# Reworking a nanobody against a DUF5615 family PIN-like protein

The target is a DUF5615 family PIN-like protein from the Bacteroidota/Chlorobiota group.

Target sequence: MVRFLVDANLPKYFSFWSSDEYLHVSDLGTDLLDSQTWTYAKNNQLTIISKDSDFSARIINKEPPPKVIHVKIGNMKIGELYDFIGKRWEEILEMNTKCKLVKAYSDKILGVD

Starting nanobody, numbered sequentially along the chain shown: EVQLLESGGGLVQPGGSLRLSCAASGRTSSIYSMGWFRQAPGKGREFVATIDLGRGGAYYGDSVKGRFTISRDNSKNTAYLQMNSLRAEDTAVYYCAAGTNPYFVSPNAEEYDYWGQGTQVTVSS

Predicted complex (target, then binder):
């Protein structure tokens, strides 16, 4: 049912993750540490979606769960984020089935096993 | 440009159920979300639920989570609020709201451009 855990550096009420497949870290409590976010995602077999490099660095020498989608785009206005995700989300999700880490840049999508 | 009409309010005993409807008319292609807020006497307006009309994703206020379900029927331009296990604290005027922002489906009342007149829900023995 829940498949994704959206980190605090991404907007909670964003239309692309408004379904019941997505949980935002703010739903778990206030001011969770990155280690708490990681542990929750691991225990519930979730994919973390974040702009922060911490989770992508952490997965490098670990096996899933969790998986990580690292959104490597700078500060964007919400409309720019919407357009970016709208273009690439199906591709990102497909790569996420195959890879423990997906790095999503403005011009490319990279998968890391 | 968009008019919202609530229905389904009434008197119900604690533990009972009600279903609210909100029908949108006018330029309904301009709305991307619909939601419910409520206001009890002497209290501020409280977020109840909202739904993304396109994707169907929903958010709920903490006090109603697990008891209330929001849904929509886009062919009728209508949102529904199924209210189960009603409690005395659910007594309020319930307002339907519609938003024109395609990027957010938000609990913040400021994100909603159109409002209904409200329907009374009273939970009393």
């Amino acid at each position: 049912m829940v498949r994704f855990l959206v980190d605090a550096n991404l907007p909670k009420y964003f239309s692309f993750w408004s379904s019941d497949e997505y949980l935002h870290v703010s739903d778990l409590g206030t001011d969770l540490l990155d280690s708490q976010t990681w542990t929750y995602a691991k225990n519930n077999q979730l994919t973390i979606i974040s702009k922060d490099s911490d989770f992508s660095a952490r997965i490098i020498n670990k096996e899933p769960p969790p998986k990580v989608i690292h959104v490597k785009i700078g500060n964007m206005k919400i409309g720019e984020l919407y357009d970016f995700i709208g273009k690439r989300w199906e591709e990102i999700l497909e790569m996420n089935t195959k890879c423990k880490l997906v790095k999503a840049y403005s011009d490319k999508i990279l998968g890391v096993d | 440009e968009v008019q919202l009409l609530e229905s389904g309010g009434g008197l119900v005993q604690p533990g009972g159920s009600l279903r609210l409807s909100c029908a949108a008319s006018g330029r309904t292609s301009s709305i991307y979300s619909m939601g419910w807020f409520r206001q009890a006497p002497g209290k501020g307006r409280e977020f109840v639920a909202t739904i993304d009309l396109g994707r169907g994703g929903a958010y709920y206020g903490d006090s109603v989570k697990g008891r209330f379900t929001i849904s929509r029927d886009n062919s009728k331009n209508t949102a529904y609020l199924q209210m189960n296990s009603l409690r005395a604290e659910d007594t309020a005027v319930y307002y339907c709201a519609a938003g024109t922002n395609p990027y957010f489906v938000s609990p913040n009342a400021e994100e909603y451009d159109y409002w209904g007149q409200g329907t009374q829900v009273t939970v009393s023995s």

Everything below is computed: the structures are models, and each better or worse is a structure prediction model's estimate, not a laboratory measurement.

## G54N with A109E

The first candidate carried G54N in CDR2 and A109E in CDR3, and it ranked about the same as the starting design, which stayed on as the template. Neither G54 nor A109 had a steady contact with the target, and neither N54 nor E109 found one. Elsewhere, D52 and R55 lost their H-bonds to the target's S15, while the backbone of P102 gained one to S15 and S106 came to rest on Y13. Side chains that don't reach the target would be expected to change little, which fits the result.

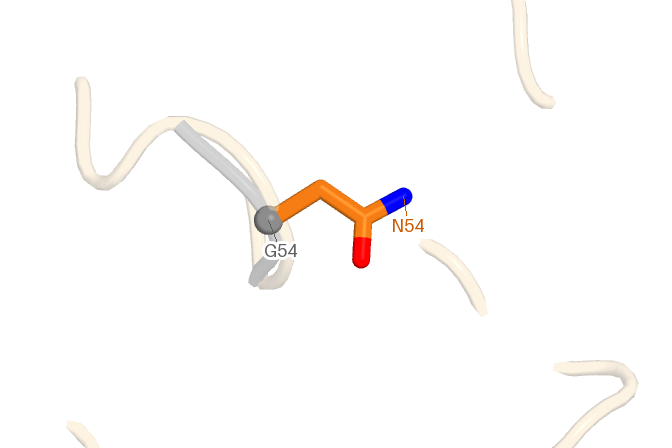
G54N in close-up, with the old side chain in gray and the new one in orange; no target residue is close enough to be drawn. Here and below, any dashes link polar atoms that lie close in one sampled model; the text follows the consensus of the predictions, so the two can differ.

## R55K with G57E

Replacing R55 with lysine and G57 with glutamate, both in CDR2, gave a far poorer predicted binder, so the template was unchanged. R55 had H-bonded to the target's S15 and Y82 while lying against F16; G57 only skimmed S18 and S19. The model did not settle on a trustworthy pose for the pair, so the new contacts can't be read. Lysine keeps the positive charge, so charge alone probably isn't what R55 supplies, though G57E may share the blame.

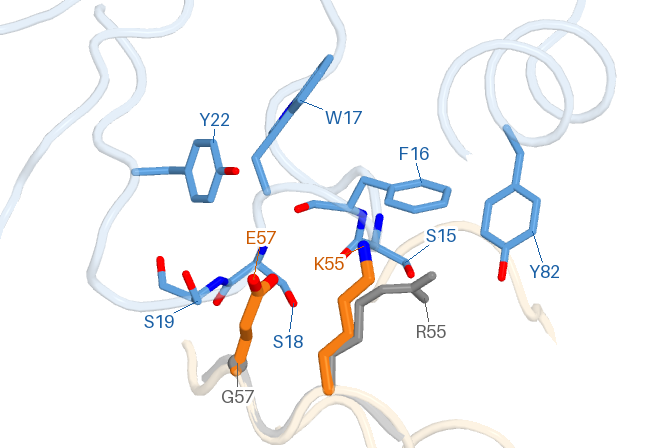
R55K and G57E laid onto the earlier design's pose, near target residues S15, F16, S18, S19 and Y82.

## R55H with P107A

Here R55 became histidine and, in CDR3, P107 became alanine. The candidate ranked far worse and was not carried forward. R55 had the same bonds to S15 and Y82 and the same packing on F16 to lose, and P107 had been sitting against the target's Y13. Histidine is shorter than arginine and alanine smaller than proline, so both contacts may have weakened. With no reliable pose, the two effects can't be separated.

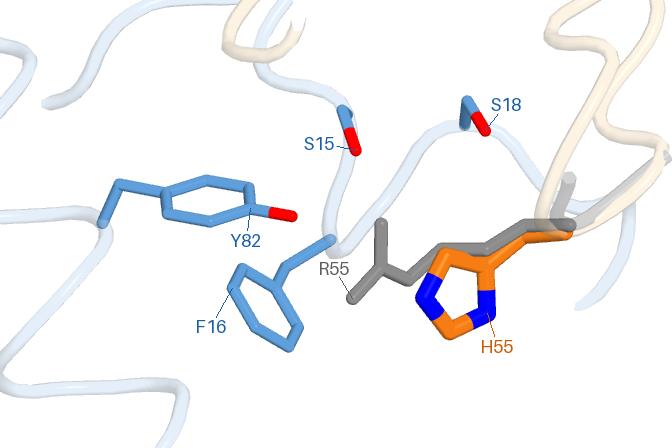
R55H laid onto the earlier design's pose, near target residues S15, F16, S18 and Y82.

## P102Y with F104Y

Two CDR3 residues, P102 and F104, were both replaced by tyrosine, and binding was predicted to diminish greatly; the template stood. P102 had come only marginally close to S15 and Y82, whereas F104 was packed against the target's Y13 and I78. F104Y keeps the aromatic ring but adds a polar hydroxyl, which may sit poorly in a largely nonpolar contact. P102Y adds bulk as well, and the model offers no dependable pose to show which mattered.

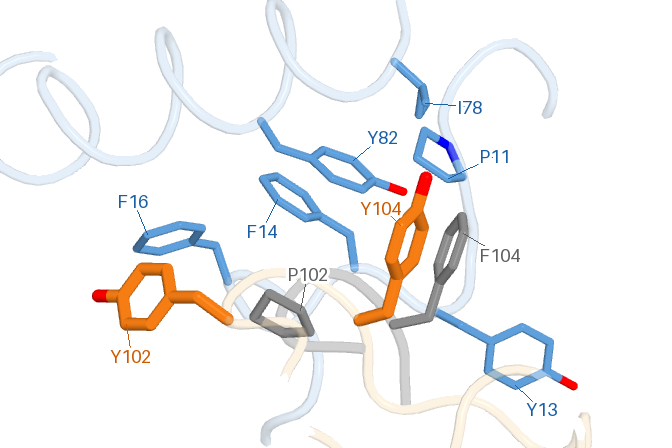
P102Y and F104Y in close-up, near target residues Y13, F14, I78 and Y82.

## Y103D with F104N

With Y103 changed to aspartate and F104 to asparagine, the candidate was a far poorer predicted binder than the template, which remained in place. Y103 had paired backbone to backbone with S15 and set its ring against I78, G79 and Y82, next to F104's contacts with Y13 and I78. The replacements swap two neighboring aromatic rings for small polar groups, one of them charged. Losing that nonpolar surface is a plausible reason, although the predicted pose is too uncertain to confirm it.

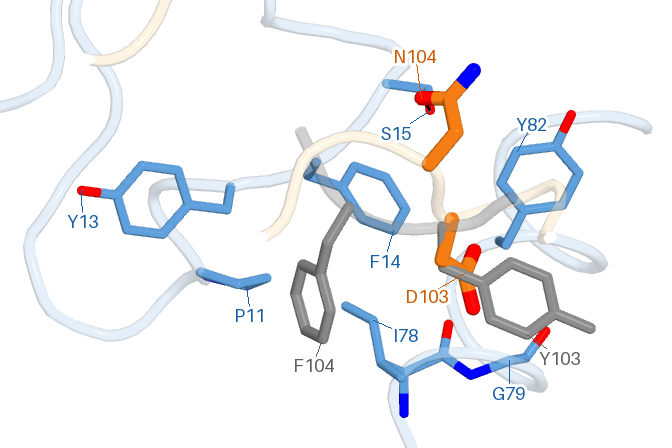
Y103D and F104N in close-up, near target residues Y13, I78, G79 and Y82.

## F104L with P107D

F104L and P107D, again in CDR3, came next. Together they ranked far worse, and the template was kept. Both original residues lay against the target's Y13, with F104 also reaching I78. Leucine is greasy but not aromatic, and aspartate puts a charge where proline had offered a nonpolar face. Either could hurt; the pose was not predicted confidently enough to say which did.

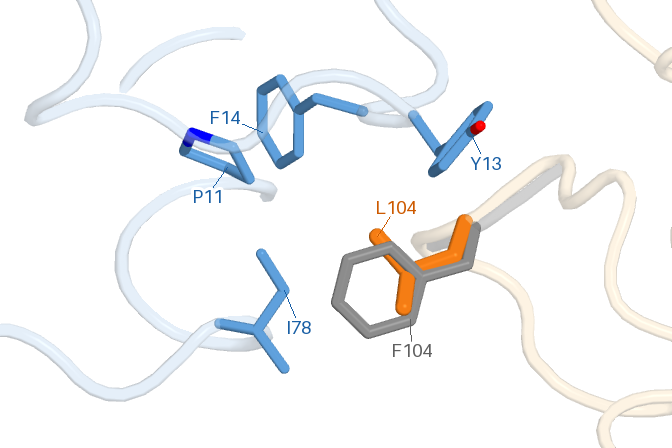
F104L in close-up, near target residues P11, Y13, F14 and I78.

## Y59H with S106Y

The candidate with Y59H in CDR2 and S106Y in CDR3 was a better predicted binder, and it became the new template. Y59's side chain had H-bonded to the backbone of the target's K12 and packed on Y13 and S18; H59 instead H-bonded to D20. S106 had merely approached Y13, while Y106 packed against it. The surroundings shifted too: A58 gained a backbone-to-backbone H-bond with D20, F104 reached P11 and V105 met S15, at the cost of D52's bond to S15 and R55's to Y82. A polar partner for acidic D20 and a ring for Y13 both make chemical sense, but the two replacements were not tested apart.

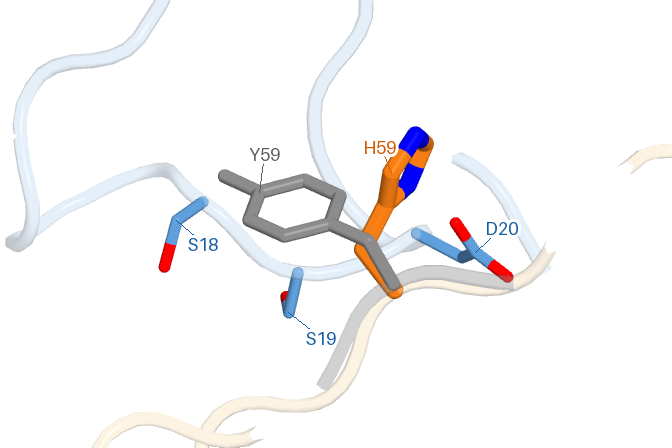
Y59H, with the old binder laid onto the new pose, near target residues S18, S19 and D20.

## R55S with F104L

Built on that new template, this candidate combined R55S and F104L. It ranked far worse and was set aside. R55 still H-bonded to S15 and lay on F16, and F104 now touched P11, Y13, F14 and I78. Both replacements are smaller, so lost reach and lost nonpolar surface are likely contributors. The pose was unreliable, and their shares remain unknown.

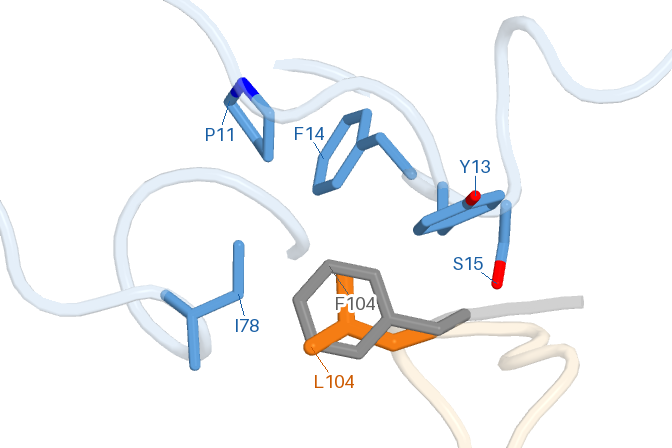
F104L in close-up, near target residues P11, Y13, F14 and I78.

## A58N with F104S

A58N in CDR2 and F104S in CDR3 were predicted to diminish binding severely, leaving the template as it was. A58 had contributed a backbone-to-backbone H-bond with D20, and F104 its broad packing on P11, Y13, F14 and I78. Serine is small and polar, a poor substitute for a phenylalanine ring among such neighbors. Whether N58 also disturbed its stretch of backbone can't be told without a confident pose.

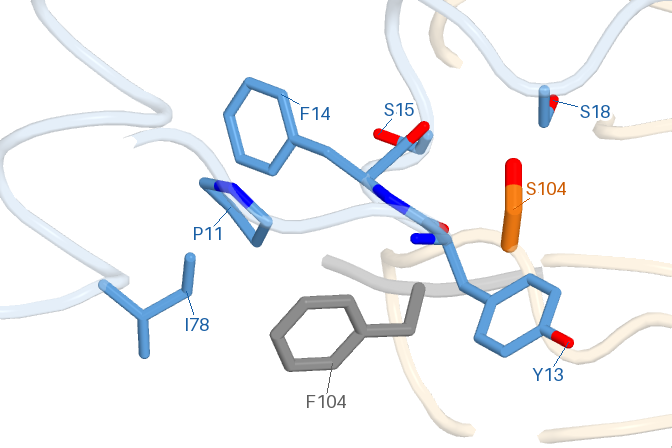
F104S laid onto the earlier design's pose, near target residues P11, Y13, F14 and I78.

## P102M with V105I

Replacing P102 with methionine and V105 with isoleucine, both in CDR3, was predicted to boost binding, and this candidate took over as the template. M102 kept the backbone H-bond to S15 and added packing on Y82, which suits its longer nonpolar side chain. I105 kept its backbone pairing with Y13 and its contact with S15 but no longer touched S18. In CDR2, H59 now packed on D20 as well as bonding to it, and Y60's backbone H-bonded to D20. The M102 contact is the clearest direct gain, but the improvement belongs to the pair.

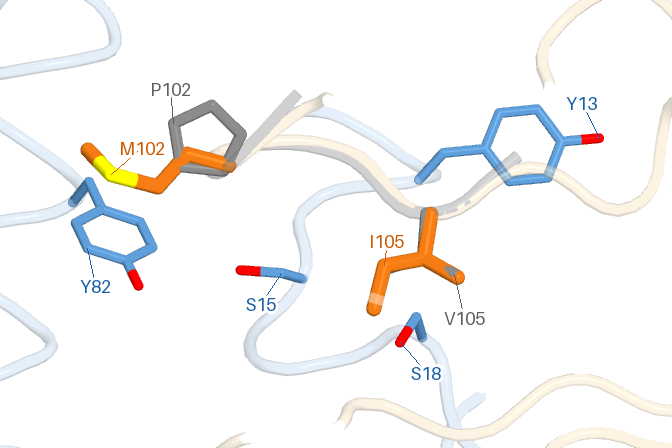
P102M and V105I in close-up, near target residues Y13, S15, S18 and Y82.

## F104Y with I105F

F104Y and I105F altered adjacent CDR3 residues, and the result was a far poorer predicted binder; the template held. F104 had been packed among P11, Y13, F14 and I78, while I105 paired with Y13 through its backbone and rested on S15. One replacement adds a hydroxyl, the other a bulky ring beside a small serine. Either might disrupt the fit, but no firm pose emerged to show how.

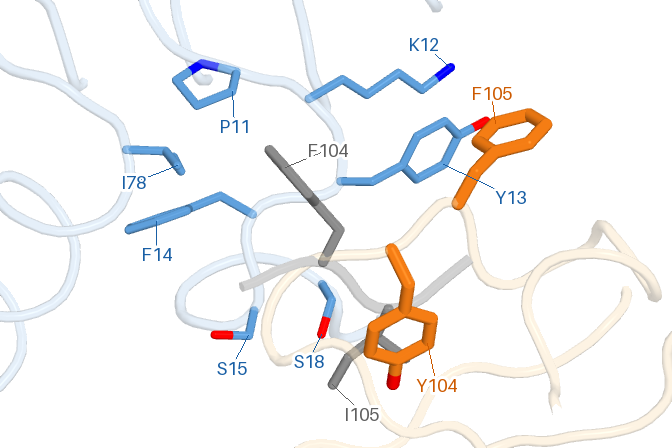
F104Y and I105F laid onto the earlier design's pose, near target residues P11, Y13, F14, S15 and I78.

## Y103W

Y103W was tested alone, and it ranked far worse, so Y103 stayed. This time the pose could be read. W103 kept the backbone pairing with S15 and packed on F14, F16, Y82 and G86, but Y103's contacts with I78 and G79 were gone. R55 no longer packed on S15, and H59 lost its contacts with D20. Tryptophan's larger ring seems to have gained its own surface at its neighbors' expense.

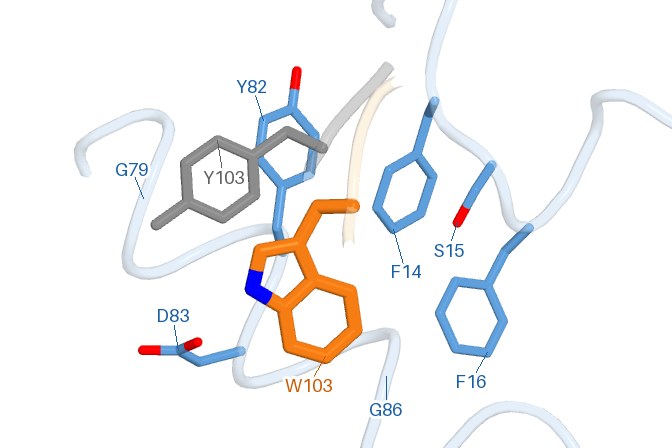
Y103W in close-up, near target residues F14, F16, G79, Y82 and G86.

## H59K

The single replacement H59K, in CDR2, gave a better predicted binder and the next template. H59 had H-bonded to D20 and packed on it. K59 formed a salt bridge with D20 and packed on both S19 and D20. Lysine's full positive charge opposite an acidic residue is a natural explanation for the gain.

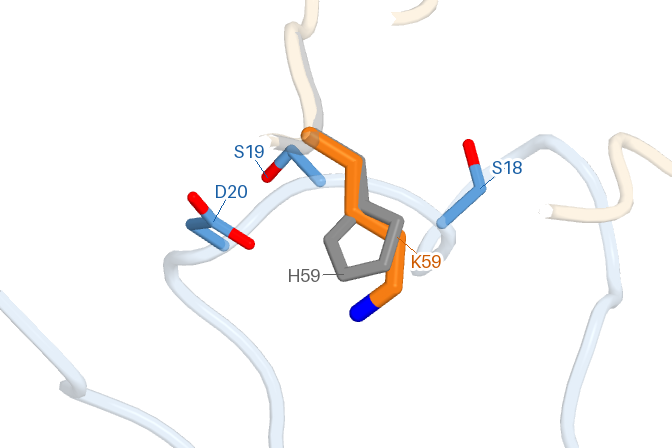
H59K in close-up, near target residues S18, S19 and D20.

## G57A

Adding one methyl group in CDR2, G57A ranked worse than the template, though not drastically so, and G57 was retained. Both G57 and A57 came only fleetingly near S19. Meanwhile, R55's side chain gained an H-bond to the backbone of S15, and M102's backbone lost its own bond to S15. That exchange doesn't clearly account for the drop.

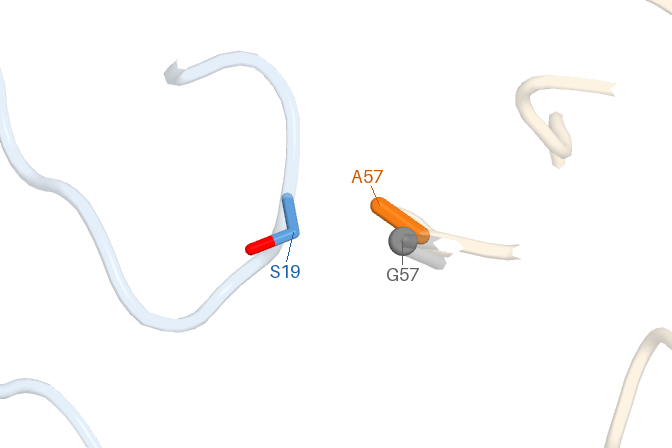
G57A in close-up, near target residue S19.

## I105Y

On its own, I105Y in CDR3 was predicted to diminish binding by a large margin, and I105 was kept. I105 had paired with Y13 through its backbone and packed on S15. Tyrosine is much larger and carries a hydroxyl, so it may not fit where isoleucine did, but the model gave no clear pose to check this against.

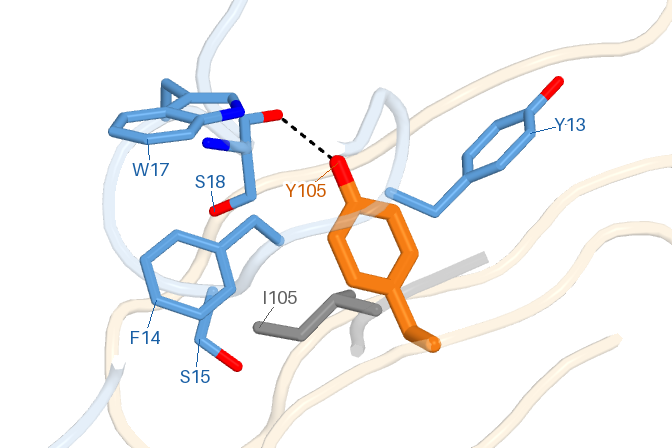
I105Y in close-up, near target residues Y13, F14, S15 and S18.

## D52Y with R55L

In CDR2, D52 became tyrosine and R55 became leucine. This candidate, too, ranked far worse, and the template was unchanged. D52 was only peripherally near S15, while R55 H-bonded to S15 and packed on F16. Leucine can offer nonpolar contact but cannot H-bond through its side chain, a likely handicap. D52Y's share is unresolved, since the pose was not credible.

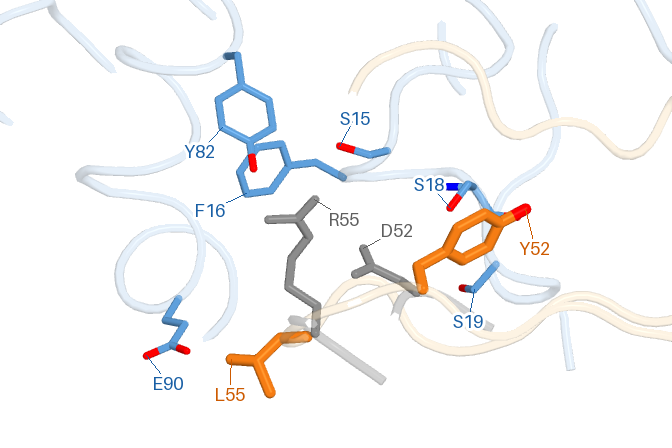
D52Y and R55L laid onto the earlier design's pose, near target residues S15, F16, S18 and Y82.

## Y103N

Y103N, made alone, was a far poorer predicted binder, and Y103 remained. Its ring had covered I78, G79 and Y82 while its backbone paired with S15. Asparagine is small, polar and not aromatic, so it probably can't replace that packing, though the uncertain pose leaves this an inference.

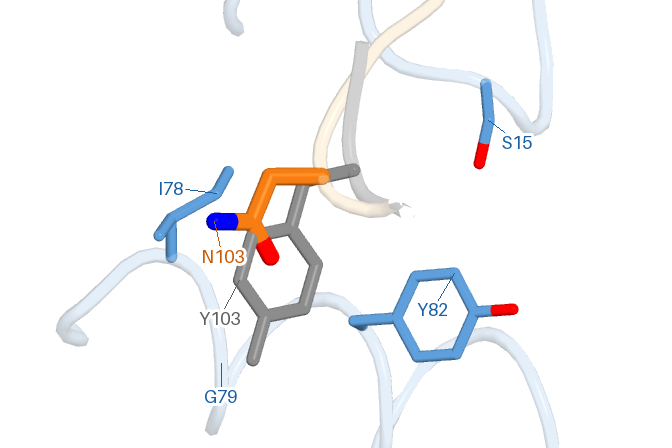
Y103N laid onto the earlier design's pose, near target residues S15, I78, G79 and Y82.

## The best design

The best design is the template that came out of H59K. It differs from the start by Y59K, P102M, V105I and S106Y, and it ranked far better than the start, with a confidently predicted interface.

Best design sequence: EVQLLESGGGLVQPGGSLRLSCAASGRTSSIYSMGWFRQAPGKGREFVATIDLGRGGAKYGDSVKGRFTISRDNSKNTAYLQMNSLRAEDTAVYYCAAGTNMYFIYPNAEEYDYWGQGTQVTVSS

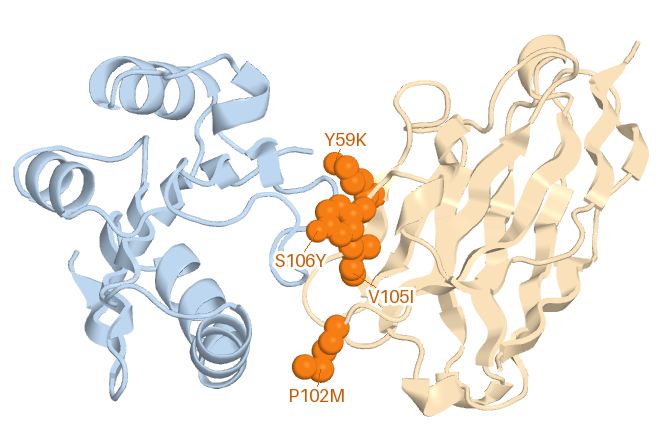
The whole complex, with the target in pale blue, the binder in pale orange and the side chains that differ from the start as orange spheres.

## What this target wants from a binder

The predictions favor a CDR3 that lays nonpolar and aromatic side chains along Y13, F14, I78 and Y82 of the target. Position 103 wants tyrosine: tryptophan and asparagine each failed there alone. Position 104 appears to want phenylalanine, since every candidate that replaced it, even with tyrosine or leucine, ranked far worse, though always alongside a second replacement. At 105, a branched aliphatic residue is favored and tyrosine is not; phenylalanine also fared badly, but in a pair. Methionine at 102 and tyrosine at 106 look useful for Y82 and Y13, with the doubt that each arrived with a partner. Proline at 107 is probably worth keeping, on similarly shared evidence.

In CDR2, the clearest lesson is a basic side chain at 59 to meet acidic D20, with lysine favored over histidine. Arginine at 55 seems valuable for both H-bonding to S15 and packing on F16; lysine, histidine, serine and leucine all accompanied large predicted losses, never alone. Position 57 is best left as glycine, since even alanine cost something. What to avoid, then, is small or polar residues in place of the CDR3 aromatics, extra bulk at 103 or 105, and any casual change to R55.